The target is a DUF1878 family protein from Bacillus.

Target sequence: METIEKRIERLEYYQKLMLELVDLESWPLHHLVMKRKLSEEEVEELFYLCEELTVEYKNQKAEGFVGFTPLLQDFIGRLNEKLSPLETIEALHKEQLYQPLMLILKHTIIEQHSKSS

Starting minibinder sequence: MSIIKKEIRALRALLRKVGRFFRRIVTGVQKFLKESGLFTSEEIEEIVNKLSKFANSIYKSFRRGVRKIIKKLKKKEEEEEEEE

Structure prediction before any mutation:
Amino acid sequence: METIEKRIERLEYYQKLMLELVDLESWPLHHLVMKRKLSEEEVEELFYLCEELTVEYKNQKAEGFVGFTPLLQDFIGRLNEKLSPLETIEALHKEQLYQPLMLILKHTIIEQHSKSS
Amino acid sequence: MSIIKKEIRALRALLRKVGRFFRRIVTGVQKFLKESGLFTSEEIEEIVNKLSKFANSIYKSFRRGVRKIIKKLKKKEEEEEEEE
Repeated sequence: METIEKRIERLEYYQKLMLELVDLESWPLHHLVMKRKLSEEEVEELFYLCEELTVEYKNQKAEGFVGFTPLLQDFIGRLNEKLSPLETIEALHKEQLYQPLMLILKHTIIEQHSKSS
Repeated sequence: MSIIKKEIRALRALLRKVGRFFRRIVTGVQKFLKESGLFTSEEIEEIVNKLSKFANSIYKSFRRGVRKIIKKLKKKEEEEEEEE
């Protein structure tokens, strides 16, 4: 019978082996999840938010909106406080997740910084 | 057992609904201003940005309160598991 401590040690060793095989630079969202210690539930909430805002972006775009500050502010306000908005947007974009939304959110951030300077 | 977990799930769904409610108010104002024809795109963005930041402040305060309740519920769940 394997003890709980021995099982944890074996699983940690397997994790080390798997991380050596993976280029985490190519998987910045996965790396961010592990670095910030997000639970599975917290990751599901992030994806739920992104899915909701993706639908809303498509609806607003179809209605002829050209400014998407409410979407950006909703993302920033509802994002898990463990996560930085810009870092998260870039991680999602690089892993090709929610790209239309991530691109418009990043564009909106850049516009706001241009105006404040 | 699952009663506490159901309560936590309901509180998280409430946070989603409140967040969505504030966003819909802000986008409704944005749409109204655009259709009025009385404001430039720059003026609309300024108004909407200020309204969005105000709404975010209220939401974050509400979320902080709800998260305190969730933390207490998780602690109560742990205590009930130890007694059993």

All the structures and binding outcomes described here are computed by a model, and none has been measured.

What happens when binder Asn56 is changed to Gly? In the starting design, which serves as the template for substitutions until a variant outranks it, Asn56 hydrogen-bonds to the backbone of target Gln73 and rests on Gly77. The variant is predicted to bind worse and is set aside. It has no reliable docked structure, but Gly cannot make the side-chain hydrogen bond and may also loosen the binder's second helix.

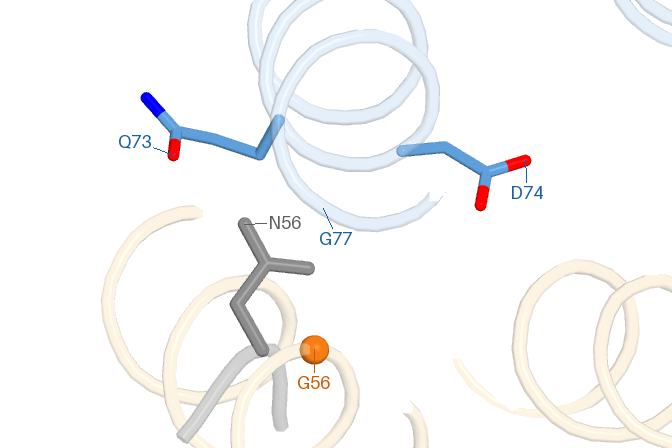
Asn56 to Gly near target Gln73, Asp74 and Gly77, with the old side chain in gray, the new residue in orange and the target's residues in blue. Throughout, dashed lines are the polar contacts of just the one model drawn; the text goes by what most predictions agree on, which may be fewer bonds.

How does the binder respond to Glu45 to Tyr together with Ser52 to Thr? Both sit on the second helix, where Glu45 lies against target Gly67 and hydrogen-bonds to Thr69, and Ser52 touches Gln73. The pair is predicted to weaken binding greatly and is dropped. The model cannot place this variant with confidence. A bulky ring may fit poorly where the carboxylate sat, or branched Thr may suit the helix less well.

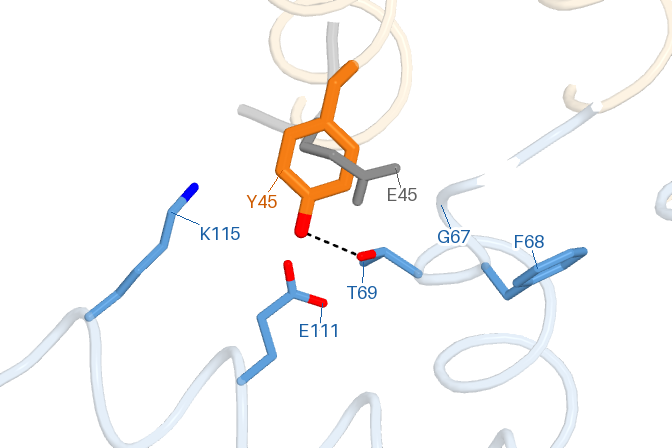
Glu45 to Tyr, with target Gly67, Phe68 and Thr69.

What about Arg20 to Asp with Val26 to Ala, on the first helix? Arg20 hydrogen-bonds to target Tyr48 and forms a salt bridge with Glu52, while Val26 sits against Pro70. This variant ranks far lower, so the template stands. Its binding position is uncertain. Asp would bring negative charge toward an acidic surface, and Ala would cover less of the proline, so either could be responsible.

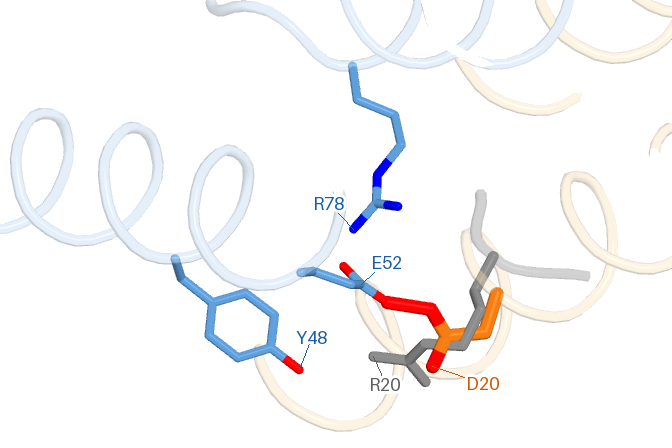
Arg20 to Asp, with target Tyr48, Glu52 and Arg78.

What does Lys60 to Tyr do? The binder's lysine lies over target Gly77. With Tyr, the design is expected to be a much weaker binder, and Lys is retained. No dependable complex emerges to explain this, though a flexible chain may settle against the target's backbone more easily than a rigid ring.

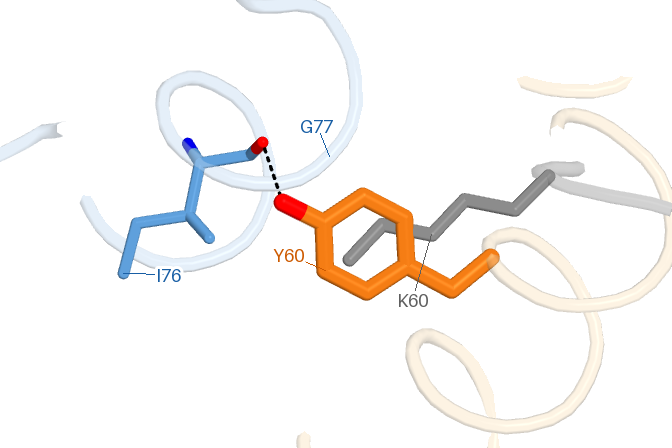
Lys60 to Tyr, with target Ile76 and Gly77.

Does it matter if binder Lys34 becomes Leu? The lysine, on the first helix, hydrogen-bonds to the backbone of target Glu63. Predicted binding is about the same, and the template is unchanged. Leu makes no consistent contact with the target. Elsewhere, binder Arg63 gains a salt bridge with target Glu81, and binder Glu45 leaves target Gly67. The lysine's hydrogen bond appears dispensable.

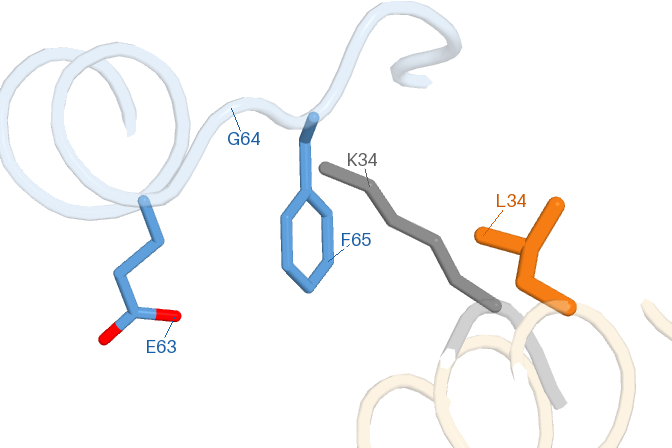
Lys34 to Leu, with target Glu63, Gly64 and Phe65.

What follows from changing Asn49 to Thr? This residue on the binder's second helix leans on target Thr69. The substitution is predicted to improve binding, and the variant becomes the template. Thr49 touches the same target residue, while binder Arg63 gains a salt bridge with target Glu81 and binder Arg12 loses one with Glu41. These contacts offer no clear explanation, although a compact hydroxyl side chain may fit here better than an amide.

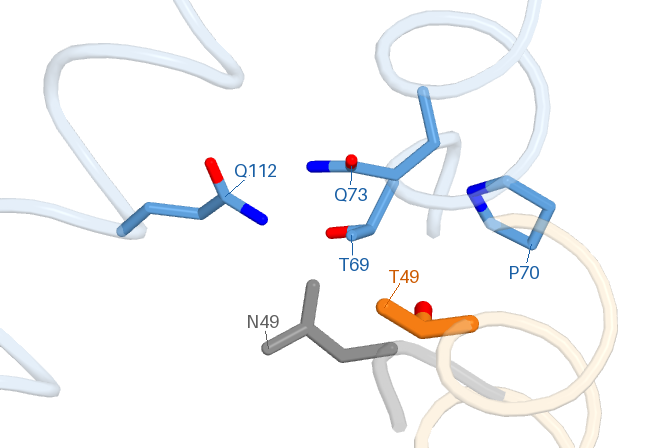
Asn49 to Thr, with target Thr69, Pro70 and Gln73.

How does Arg63 to Tyr compare? The binder's arginine hydrogen-bonds to the backbone of target Arg78 and Leu79 and pairs with Glu81. The variant ranks lower, and Arg stays. Tyr merely rests against Glu81. The likely cost is the guanidinium group, which can donate hydrogen bonds to backbone carbonyls while also matching a nearby negative charge.

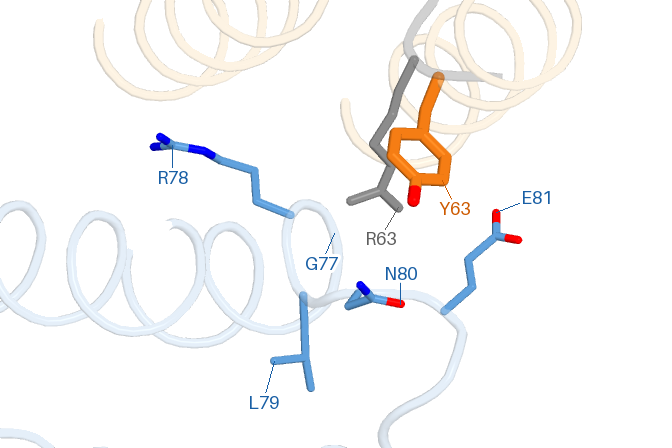
Arg63 to Tyr, with target Arg78, Leu79 and Glu81.

What is the effect of Arg12 to Lys combined with Glu45 to Asn? Binder Arg12 touches target Glu41, and binder Glu45 hydrogen-bonds to both the backbone and the side chain of target Thr69. Together the substitutions are predicted to impair binding, and neither is kept. Lys12 forms a salt bridge with Glu41, but Asn45 only grazes Thr69, and binder Arg63 loses its hydrogen bond to target Leu79. The shorter, neutral Asn is the more plausible cause, although it is not tested alone.

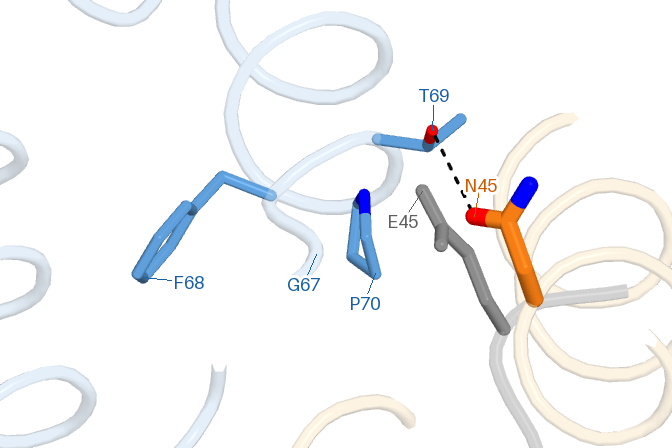
Glu45 to Asn, with target Gly67, Phe68 and Thr69.

What happens with Lys34 to Met? In the present template, binder Lys34 hydrogen-bonds to the backbone of target Glu63 and also touches Phe65. The variant is expected to be a stronger binder and takes over as the template. Met34 lies against Phe65, and binder Thr27 now meets that ring too. The flexible, sulfur-containing chain probably reaches and molds to the aromatic surface in a way that branched Leu does not.

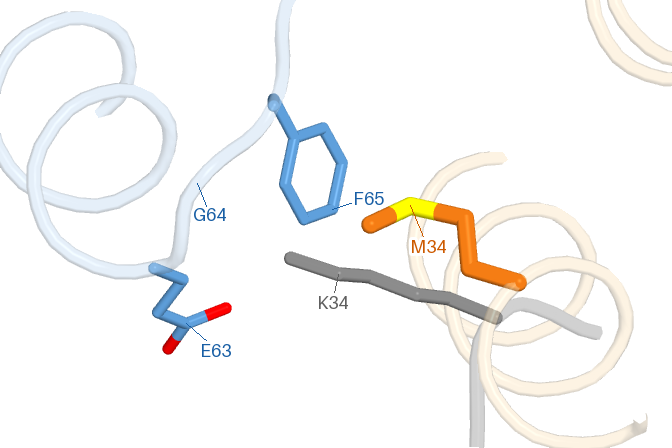
Lys34 to Met, with target Glu63, Gly64 and Phe65.

How do Arg23 to Trp and Tyr59 to Val fare together? Binder Arg23 forms salt bridges with target Glu52, Glu56 and Asp74, close to the like charge of Arg78, against which binder Tyr59 lies. The variant is predicted to bind much worse and is discarded. The model finds no convincing way to dock it. Trp cannot balance the acidic cluster, and Val offers Arg78 far less surface, but the effects cannot be separated.

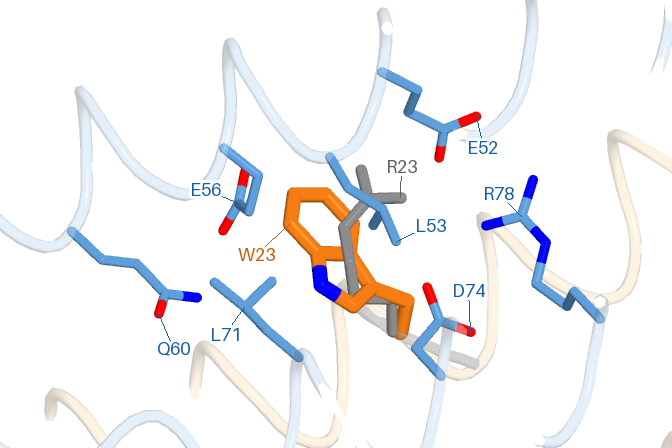
Arg23 to Trp, with the variant laid onto the earlier design's pose, near target Glu52, Glu56, Asp74 and Arg78.

What if Met34 goes to Glu and Glu45 to Lys? Binder Met34 contacts target Phe65, and binder Glu45 hydrogen-bonds to target Thr69. The combination is predicted to weaken binding severely, so the template holds. No trustworthy arrangement of the complex results. Glu34 would put a charge beside an aromatic ring and near target Glu63, while Lys45 would replace a hydrogen-bond acceptor with a donor. Either change could contribute.

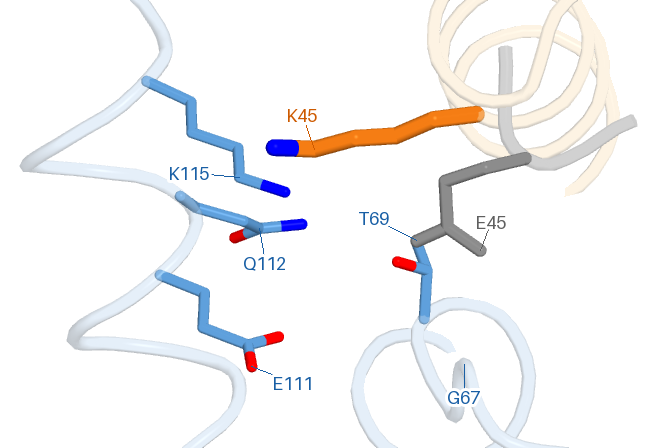
Glu45 to Lys, with target Gly67, Thr69 and Lys115.

What comes of Thr27 to Trp? On the binder's first helix, Thr27 hydrogen-bonds to target Gln60 and touches Phe65. This variant ranks much lower and is not adopted. Trp spreads across target Glu56, Asn59, Gln60 and Phe65, but the hydrogen bond is gone. The mostly polar site seems to suit a small hydroxyl group better than a large ring, however much surface the ring covers.

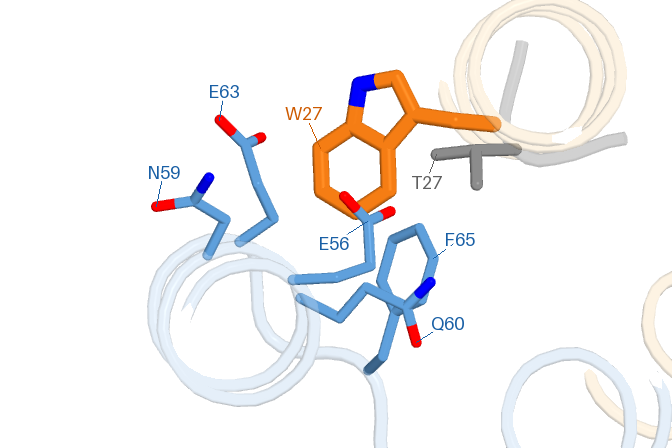
Thr27 to Trp, with target Glu56, Asn59, Gln60 and Phe65.

How does the design respond to Lys31 to Arg plus Ser52 to Gln? Binder Lys31 forms a salt bridge with target Glu63, and binder Ser52 touches Gln73. The pair is predicted to strengthen binding greatly, and both substitutions enter the template. Arg31 keeps the salt bridge, while Gln52 extends across target Pro70, Gln73 and Asp74.

Neighboring contacts also adjust. Binder Arg23 reaches target Leu71, binder Glu45 engages Gly67 and the Phe68 backbone, and binder Arg20 and Arg23 give up their salt bridges with target Glu52. The longer Gln plausibly fills space that Ser leaves empty, but this variant cannot divide the credit.

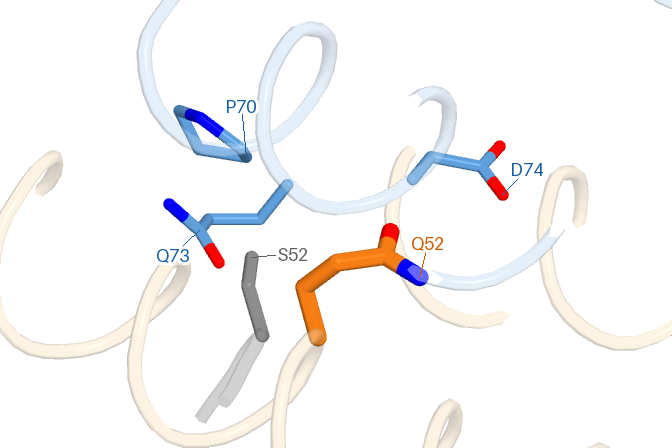
Ser52 to Gln, with target Pro70, Gln73 and Asp74.

What changes when Arg67 becomes Asn? This arginine, far along the binder's second helix, pairs with target Glu81. The variant ranks about level with the template, which is retained. Asn67 has no lasting target contact, and binder Arg12 picks up a contact with target Glu45. The lost salt bridge may add little because it lies at the edge of the interface and binder Arg63 already pairs with Glu81.

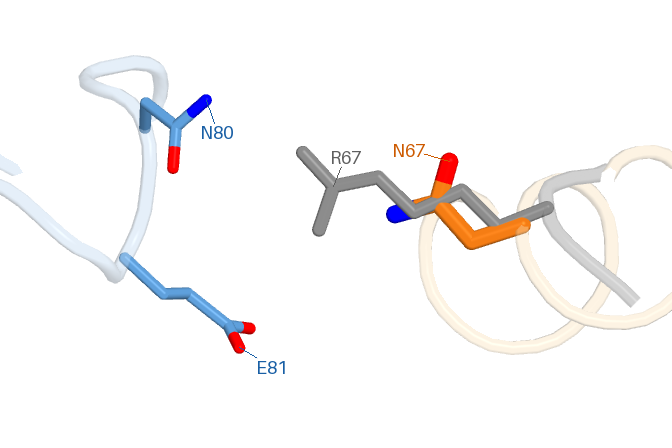
Arg67 to Asn, with target Asn80 and Glu81.

How does Thr49 to Ser compare? Binder Thr49 sits against target Thr69. Binding is predicted to be essentially unchanged, and Thr stays. Ser instead hydrogen-bonds to target Gln73, perhaps making up for the lost contact. Either small hydroxyl side chain seems to serve at this position.

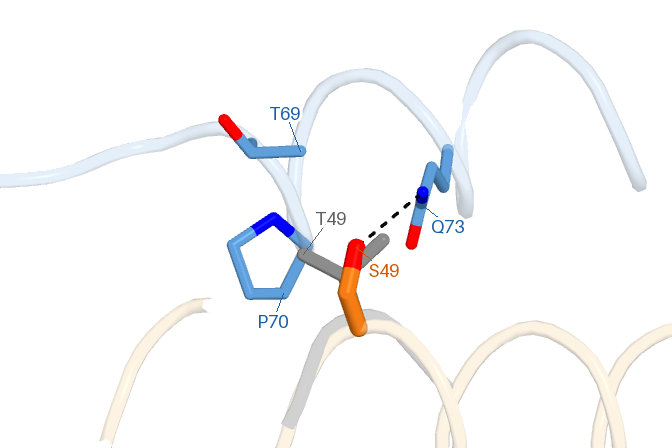
Thr49 to Ser, with target Thr69, Pro70 and Gln73.

What results from Gln52 to Ser together with Arg63 to Lys? Binder Gln52 spans target Pro70, Gln73 and Asp74, while binder Arg63 hydrogen-bonds to the Arg78 backbone and pairs with Glu81. The variant is expected to be a far weaker binder and is rejected.

Ser52 reaches only Gln73. Lys63 hydrogen-bonds to the backbone of target Gly77 and Leu79 and touches Glu81 without a salt bridge. Binder Arg12 and Arg20 regain salt bridges, but binder Arg23, Thr27 and Glu45 lose contacts. The result is consistent with Gln52 being important, though the loss of Arg63 may matter as well.

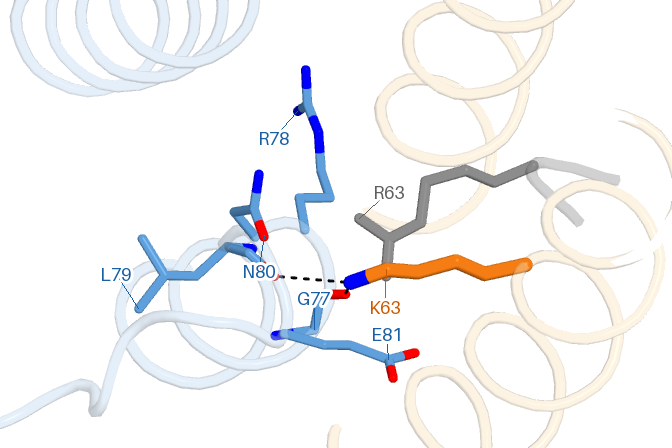
Arg63 to Lys, with target Gly77, Leu79 and Glu81.

What does Arg31 to Ser do? The binder's arginine forms a salt bridge with target Glu63. Predicted binding hardly moves, and the template keeps Arg. Ser only brushes Glu63 and Phe65, so the salt bridge appears optional. This suggests that the earlier paired gain owes more to Gln52 than to Arg31.

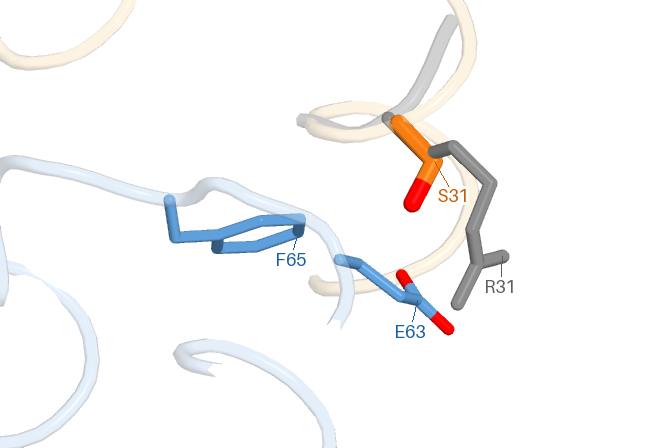
Arg31 to Ser, with target Glu63 and Phe65.

What about Thr27 to Ile with Tyr59 to Glu? Binder Thr27 now hydrogen-bonds to target Glu56 and Gln60 and touches Phe65, and binder Tyr59 lies against Arg78. These substitutions are predicted to impair binding heavily, and neither is carried forward. Ile27 touches only Glu56, with no hydrogen bond, and Glu59 sits near the like charge of target Asp74. Salt bridges also rearrange, with binder Arg16 and Arg23 losing pairings as Arg12 and Arg67 gain them. Both the missing hydroxyl and the charge repulsion are plausible causes.

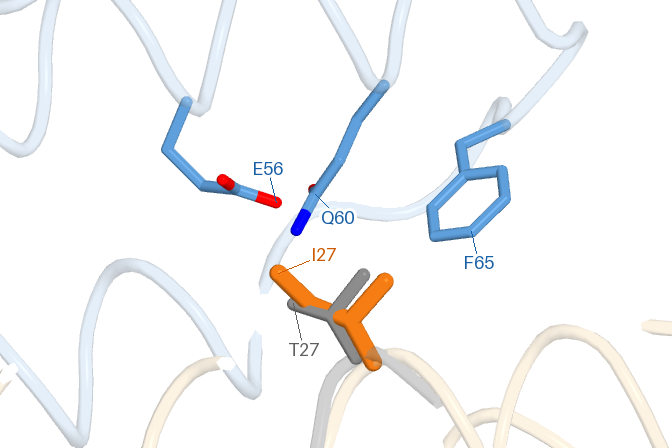
Thr27 to Ile, with target Glu56, Gln60 and Phe65.

What happens when Tyr59 alone is changed to Lys? The binder's aromatic ring rests on target Arg78. The variant is predicted to bind far worse, so Tyr remains. Lys59 forms a salt bridge with target Asp74, but the binder shifts position. Its Arg23 and Arg63 lose salt bridges with target Glu56 and Glu81, and its Lys60 leaves Gly77. The ring against Arg78 probably helps hold the binder in place, which also fits the variants containing Val or Glu here.

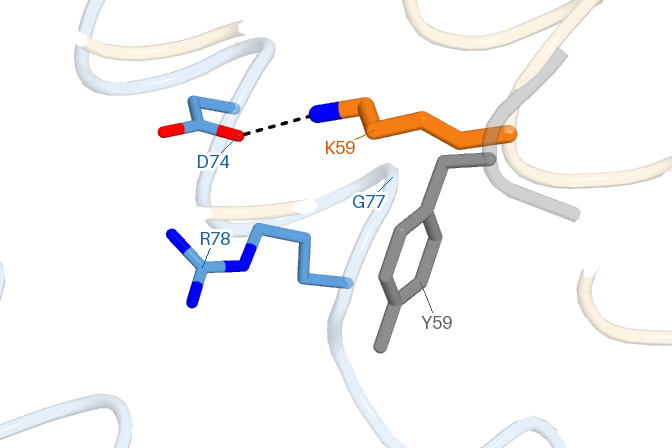
Tyr59 to Lys, with target Asp74, Gly77 and Arg78.

The best design overall carries Lys31 to Arg, Lys34 to Met, Asn49 to Thr and Ser52 to Gln. It ranks far higher than the starting design, and its interface is predicted with confidence.

Final sequence: MSIIKKEIRALRALLRKVGRFFRRIVTGVQRFLMESGLFTSEEIEEIVTKLQKFANSIYKSFRRGVRKIIKKLKKKEEEEEEEE

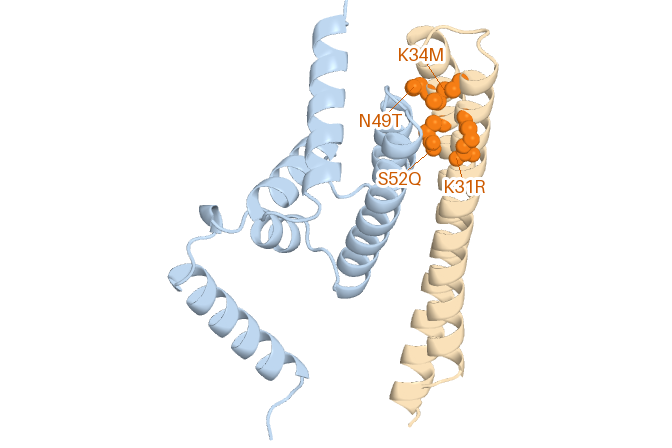
The whole final complex, with the target in pale blue, the binder in pale orange and the side chains that differ from the start as orange spheres.

Along the binder's first helix, the predictions favor arginines facing the target's acidic surface, such as Arg23 against Glu56 and Asp74, although the support comes from paired substitutions. They also favor a small hydrogen-bonding Thr27 beside target Glu56 and Gln60, and a flexible, nonpolar Met34 on Phe65.

Along the second helix, they favor Glu45 hydrogen-bonding to the target loop around Thr69, Thr or Ser at 49, and the longer Gln52 across Pro70, Gln73 and Asp74. Positions 45 and 52 are likewise changed only in pairs. Single substitutions support keeping binder Asn56 at the target's Gln73 backbone, Tyr59 on Arg78, Lys60 over Gly77, and Arg63 between the Arg78 backbone and Glu81.

The predictions disfavor large rings at binder positions 27, 60 and 63, Gly at 56, and trading the ring at 59 for a charge. They also suggest caution with acidic residues near the target's carboxylates. The peripheral salt bridges from binder positions 31 and 67 can each be given up with little predicted change in binding.